User: How does this starting nanobody sit on its target, the Spiroplasma UPF0122 protein HER12_01540?

Target: MNSLHLEKVEHYYSLFALYHPLLTDKQQKYFREYFLNNLSLQEIAKSLKVSRNAVSDSLQKTMKLLDEYEKKLHLYKKYQARKKIYDKHLDSQFVLKLQEIDKI

Starting nanobody: QVQLVETGGGLVQPGGSLRLSCTASGYIPSILSSNWVRQAPGKGLEWLSGILDFGDITYYVDSVKGRFTISRDNAKNTLYLQMNSLQPDDTAVYFCARRAALSDDTPKYYWGQGTQVTVSS

Reply: It has no reliable placement, so its contacts cannot be described. All structures and binding outcomes discussed here come from computation, and none from experiment. Each variant is compared with the parent sequence, meaning the best nanobody up to that point.

User: What does L32→I do in the nanobody's CDR1?

Reply: It is predicted to be neutral. The mutation moves the branch point of a hydrophobic side chain, but neither version settles on the target clearly enough to interpret. L32 stays.

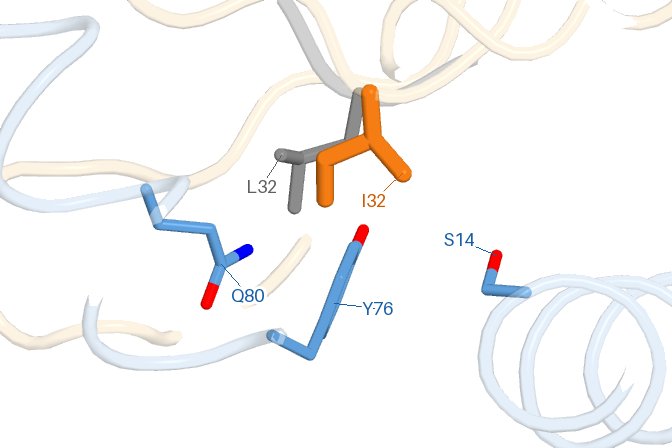
L32→I is shown with the old side chain in gray, the new one in orange, and target S14, Y76 and Q80 in blue. Here and below, any dashes link polar atoms that lie close in one sampled model; the discussion ignores those that don't recur across predictions.

User: And D53→G, in CDR2?

Reply: This variant is a poorer predicted binder, so D53 stays. Glycine removes a negative charge and loosens the backbone, but with both placements uncertain, no contact explains the result.

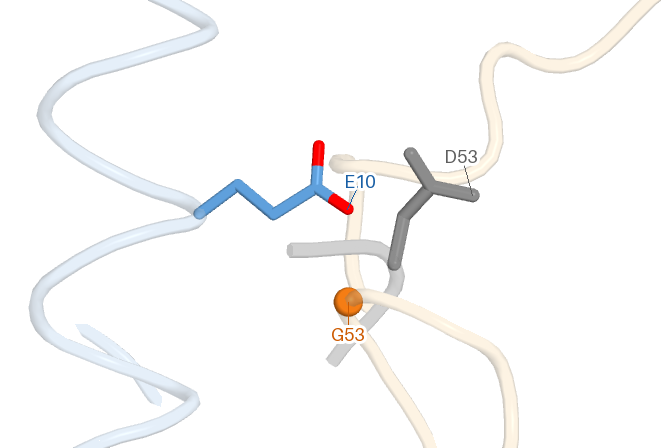
D53→G appears near target E10, with the old binder laid onto the new pose.

User: What about I31→V, in CDR1?

Reply: Predicted binding is about the same. Valine is one carbon smaller, and the nanobody's position remains unresolved. The parent sequence is unchanged.

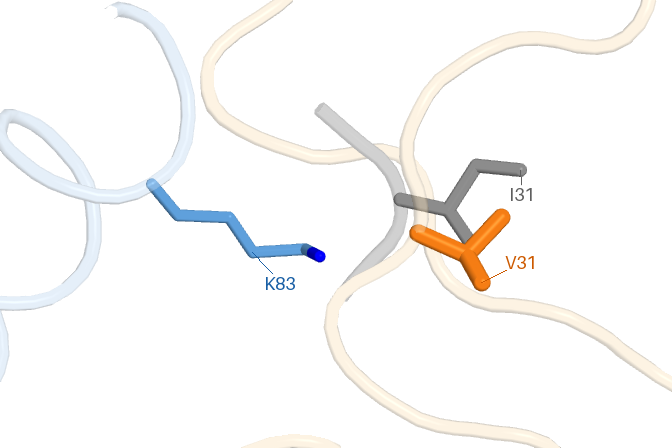
I31→V is shown beside target K83.

User: How does Y59→R, in CDR2, fare?

Reply: It is predicted to improve binding and is carried forward. The nanobody now adopts a credible pose, with R59 against target V9 and L36. Arginine's long carbon stem may suit these hydrophobic residues while its charged tip stays near water, though there is no dependable tyrosine pose for comparison.

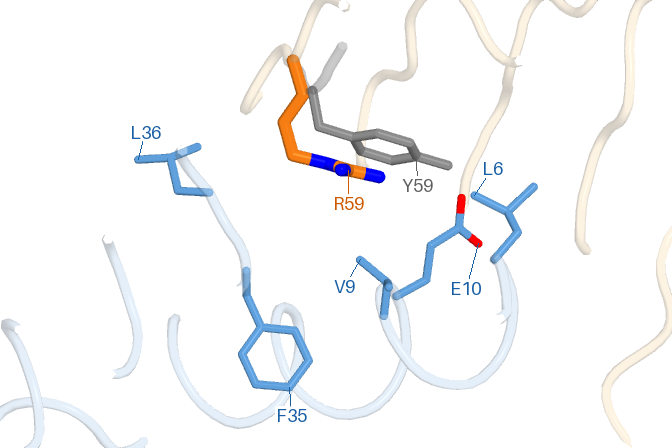
Y59→R is drawn with target L6, V9, E10, F35 and L36.

User: What happens with F54→I, in the same loop?

Reply: The variant is predicted to bind more tightly and becomes the parent sequence. F54 rests on target A17, L18 and Y79. I54 keeps those contacts, adds target S14 and Y76, and makes a backbone hydrogen bond to Y79. The smaller, branched side chain probably nestles against these helices better than a flat ring.

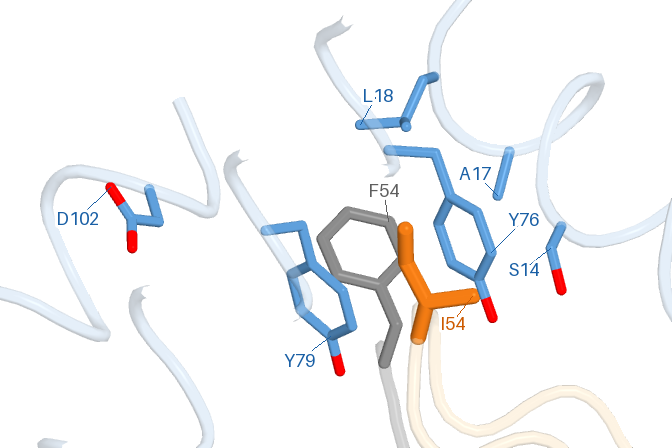
F54→I appears among target S14, A17, L18, Y76 and Y79.

User: What about D53→M together with P107→H, in CDR3?

Reply: The pair is predicted to be deleterious and is dropped. D53 hydrogen-bonds to target Y79 and forms a salt bridge with target K83, whereas methionine only grazes them. H107 trades proline's contact with target E7 for a hydrogen bond to target Q80. Binder S30 also loses target K83 and D87, and binder S33 loses its packing against target E10, which binder R99 now meets. Losing aspartate's charge is a plausible cause, but the mutations are not separated.

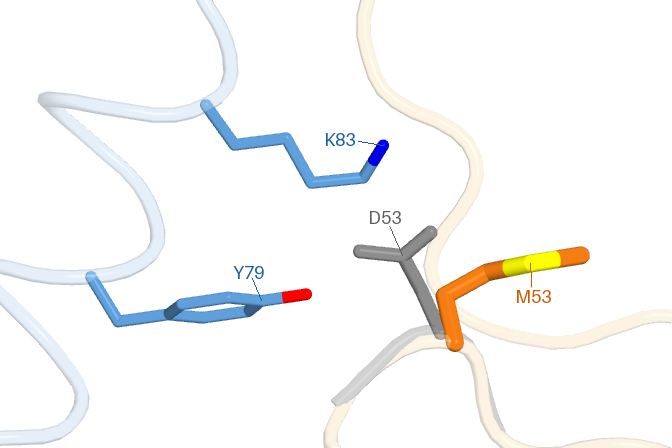
D53→M is shown with target Y79 and K83.

User: And S33→Y, in CDR1, with D53→Y?

Reply: Together they are predicted to impair binding, and neither is kept. S33 touches and hydrogen-bonds to target E10. Y33 lies against E10 and bonds to its backbone, as well as to target S14 and Y76, while binder R59 gains contacts with target V9 and N38. Y53 still touches target K83 but loses the salt bridge and the bond to target Y79. That loss, or the bulk at position 33, may outweigh the additions.

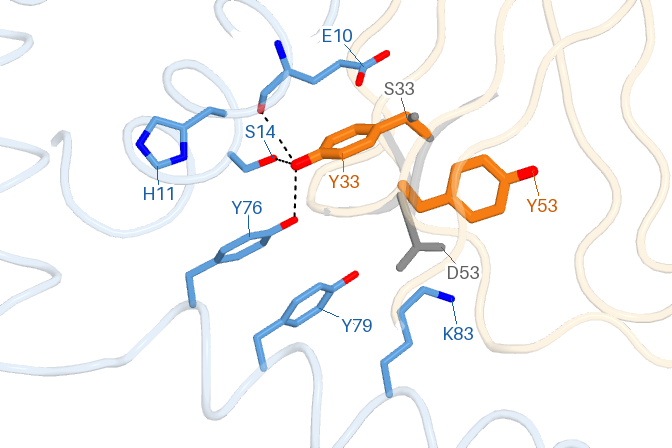
S33→Y and D53→Y are drawn with target E10, S14, Y76, Y79 and K83.

User: How about N35→Q in CDR1 with A101→Y in CDR3?

Reply: This variant is predicted to bind more weakly, so the parent sequence stands. Q35 keeps asparagine's hydrogen bond to target E10 but loses contact with target L6. Where A101 only brushes target K84, Y101 leans on it and hydrogen-bonds to target Q80. Binder S30 loses its contact with target K83. Either larger side chain could be disturbing the fit.

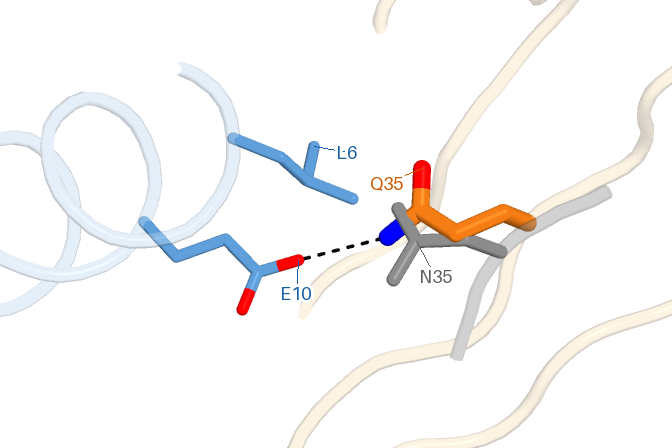
N35→Q appears beside target L6 and E10.

User: What do A101→L and Y109→R, both in CDR3, do?

Reply: They are predicted to be beneficial, and both enter the parent sequence. L101 reaches beyond alanine to lie against target Q80 and K84. Y109 touches target L6, E7 and E10 and hydrogen-bonds to E10, while R109 keeps L6 and forms salt bridges with both glutamates. Target K84 also gains a backbone hydrogen bond from binder S103 and a salt bridge with binder D105, and binder R59 regains contact with target V9. Charge pairing and fuller packing may both contribute, so neither mutation takes sole credit.

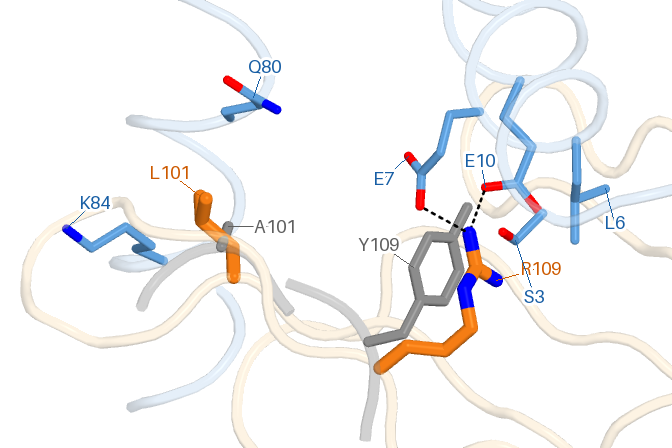
Y109→R and A101→L are shown with target L6, E7, E10, Q80 and K84.

User: What about I57→V, in CDR2?

Reply: It is predicted to be harmless, with no clear gain, so I57 stays. Both side chains rest on target Y13, which suggests that isoleucine's extra carbon adds little.

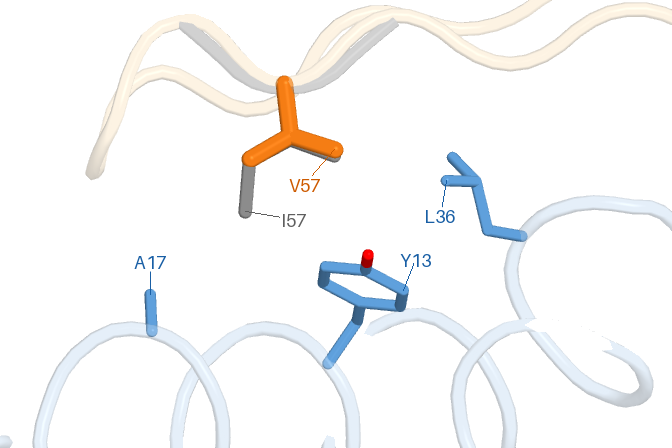
I57→V is drawn near target Y13, A17 and L36.

User: And I31→Q with I57→L?

Reply: That combination is predicted to be harmful and is set aside. I31 makes a backbone hydrogen bond to target K83, while Q31 only skims target K83 and D87. L57 keeps target Y13 and adds L36, but binder L32 loses target K83 and binder R59 loses target V9. A loosened CDR1 could explain the result, although either mutation may be responsible.

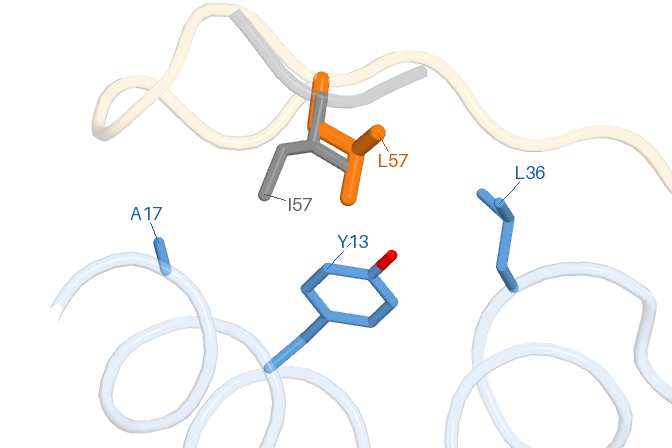
I57→L is shown with target Y13, A17 and L36.

User: What does I31→V do in the current parent sequence?

Reply: It is again predicted to be neutral, and I31 remains. Valine preserves the backbone hydrogen bond to target K83, so a similarly branched hydrophobic residue seems enough to hold the loop's shape.

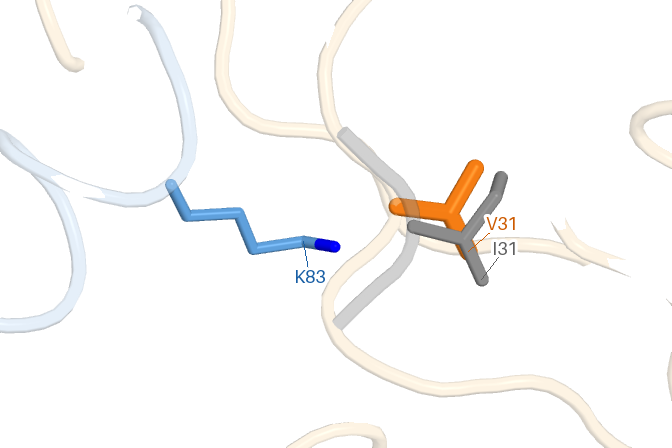
I31→V appears next to target K83.

User: How does R109→G fare?

Reply: It is predicted to bind far more weakly, so R109 stays. Glycine makes no lasting contact, giving up target L6 and the salt bridges to target E7 and E10. Binder R99 gains packing against E7, apparently without compensating. This supports a major role for the side chain at 109, though it does not isolate arginine's advantage over tyrosine.

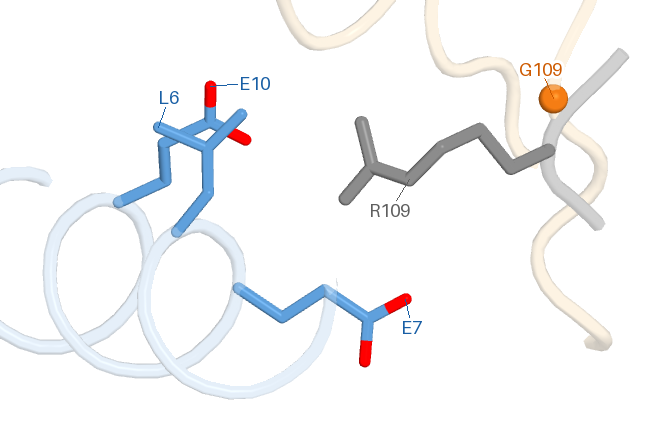
R109→G is drawn with target L6, E7 and E10.

User: What about T58→L, in CDR2?

Reply: Predicted binding hardly changes, and T58 is retained. Both residues make only glancing contact with target L36, which suggests a peripheral position. Binder R59 slips off target V9 at no evident cost.

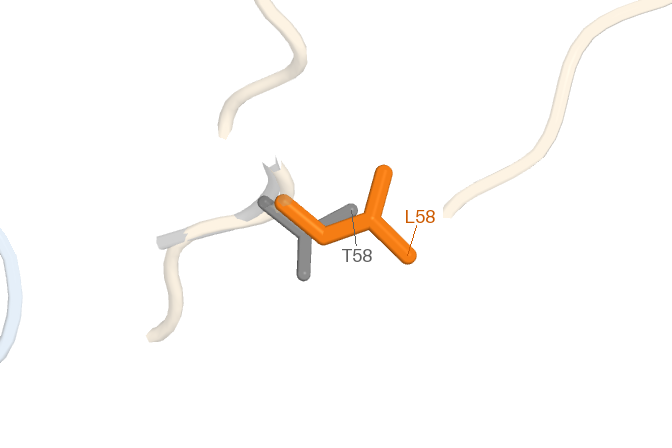
T58→L is shown with no target residue close enough to be drawn.

User: And N35→A?

Reply: This mutation is predicted to impair binding and is not kept. N35 touches target L6 and hydrogen-bonds to target E10, and alanine sustains neither interaction. Since glutamine also loses L6 in its paired variant, asparagine may have just the length and polarity to do both.

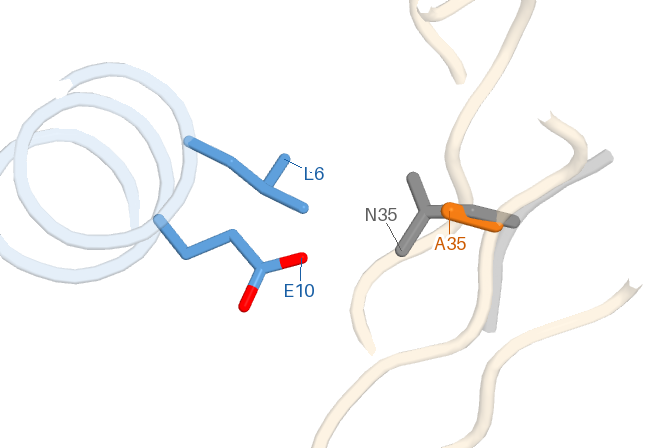
N35→A appears with target L6 and E10.

User: What happens with I54→R?

Reply: The result is a poorer predicted binder, so I54 stays. Arginine still meets target L18 and Y79 but loses S14, A17, Y76 and the backbone hydrogen bond to Y79. This largely hydrophobic patch seems to favor a compact side chain over either a long charged one or phenylalanine's ring.

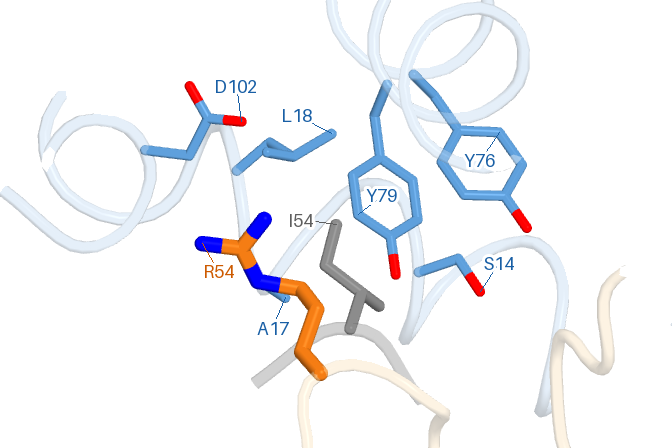
I54→R is shown among target S14, A17, L18, Y76 and Y79.

User: How about L52→K, in CDR2?

Reply: It is predicted to be strongly deleterious, and L52 is retained. Leucine lies against target E10 and Y13, whereas the lysine variant cannot be placed reliably. A positive charge might look suitable near a glutamate, but this spot probably depends on leucine's shape and nonpolar surface. Without a pose, that remains an inference.

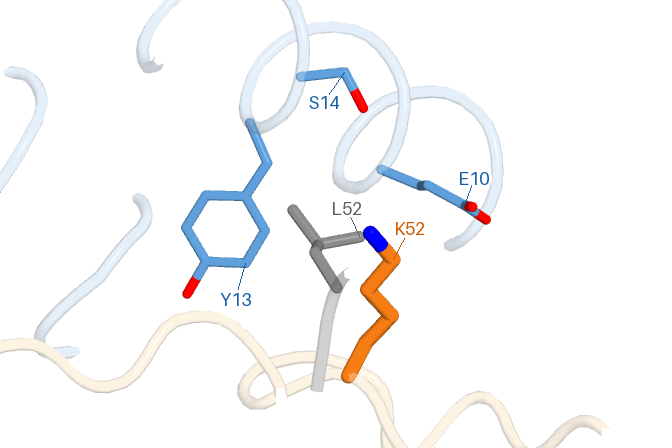
L52→K is drawn near target E10, Y13 and S14.

User: What does S33→R do?

Reply: It is predicted to be very harmful, so S33 stays. Arginine replaces serine's hydrogen bond to target E10 with a salt bridge and still lies against it. However, binder N35 loses target L6, and binder L101 loses target K84. Together with the tyrosine variant, this suggests that a large residue here can gain local contacts while spoiling the wider fit.

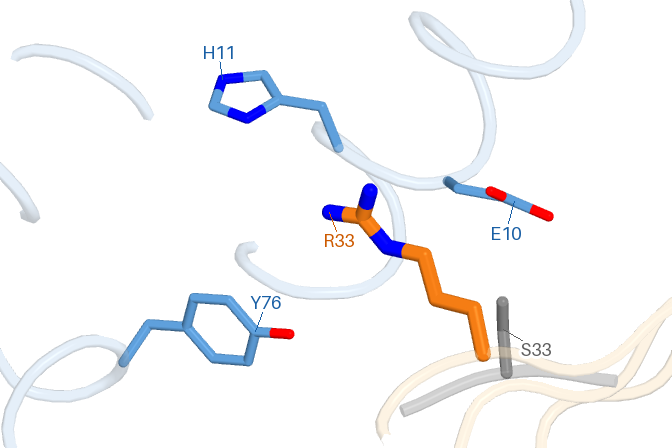
S33→R appears with target E10, H11 and Y76.

User: Which design is best overall?

Reply: The nanobody carrying F54→I, Y59→R, A101→L and Y109→R. It is a far better predicted binder than the start, with moderate confidence in its modelled interface.

Its sequence is: QVQLVETGGGLVQPGGSLRLSCTASGYIPSILSSNWVRQAPGKGLEWLSGILDIGDITRYVDSVKGRFTISRDNAKNTLYLQMNSLQPDDTAVYFCARRALLSDDTPKRYWGQGTQVTVSS

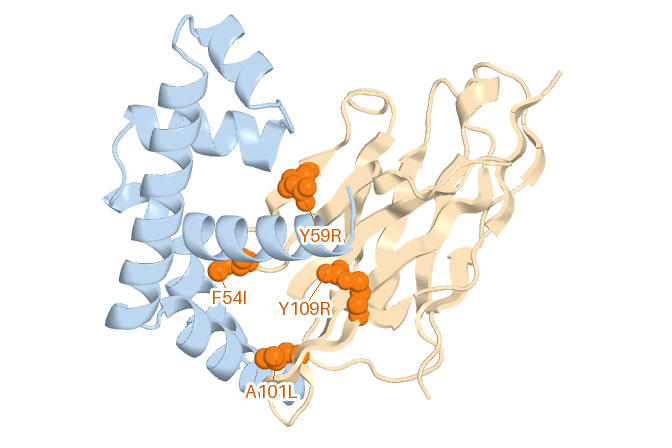
The whole final complex shows the target in pale blue and the binder in pale orange, with side chains that differ from the start as orange spheres.

User: What does this target want from a binder?

Reply: Around target E7 and E10, the predictions favor positive charge from CDR3 and small polar residues from CDR1. Binder R109 pairs with both glutamates and R99 with E7, while binder S33 and N35 hydrogen-bond to E10. Target K83 and K84 take the opposite charge, from binder D53 and D105 respectively, supported by binder residues 30 to 32 at K83 and L101 at K84.

For packing, they favor binder L52 against target E10 and Y13, a compact hydrophobic I54 against target A17, L18, Y76 and Y79, and the long side chain of binder R59 along target V9 and L36. Binder positions 31 and 57 tolerate valine, and 58 tolerates leucine.

The predictions argue against bulk at binder position 33, long positive side chains at 52 or 54, and stripping the side chains at 35, 53 or 109. An added hydrogen bond or salt bridge appears to help only when the surrounding fit survives.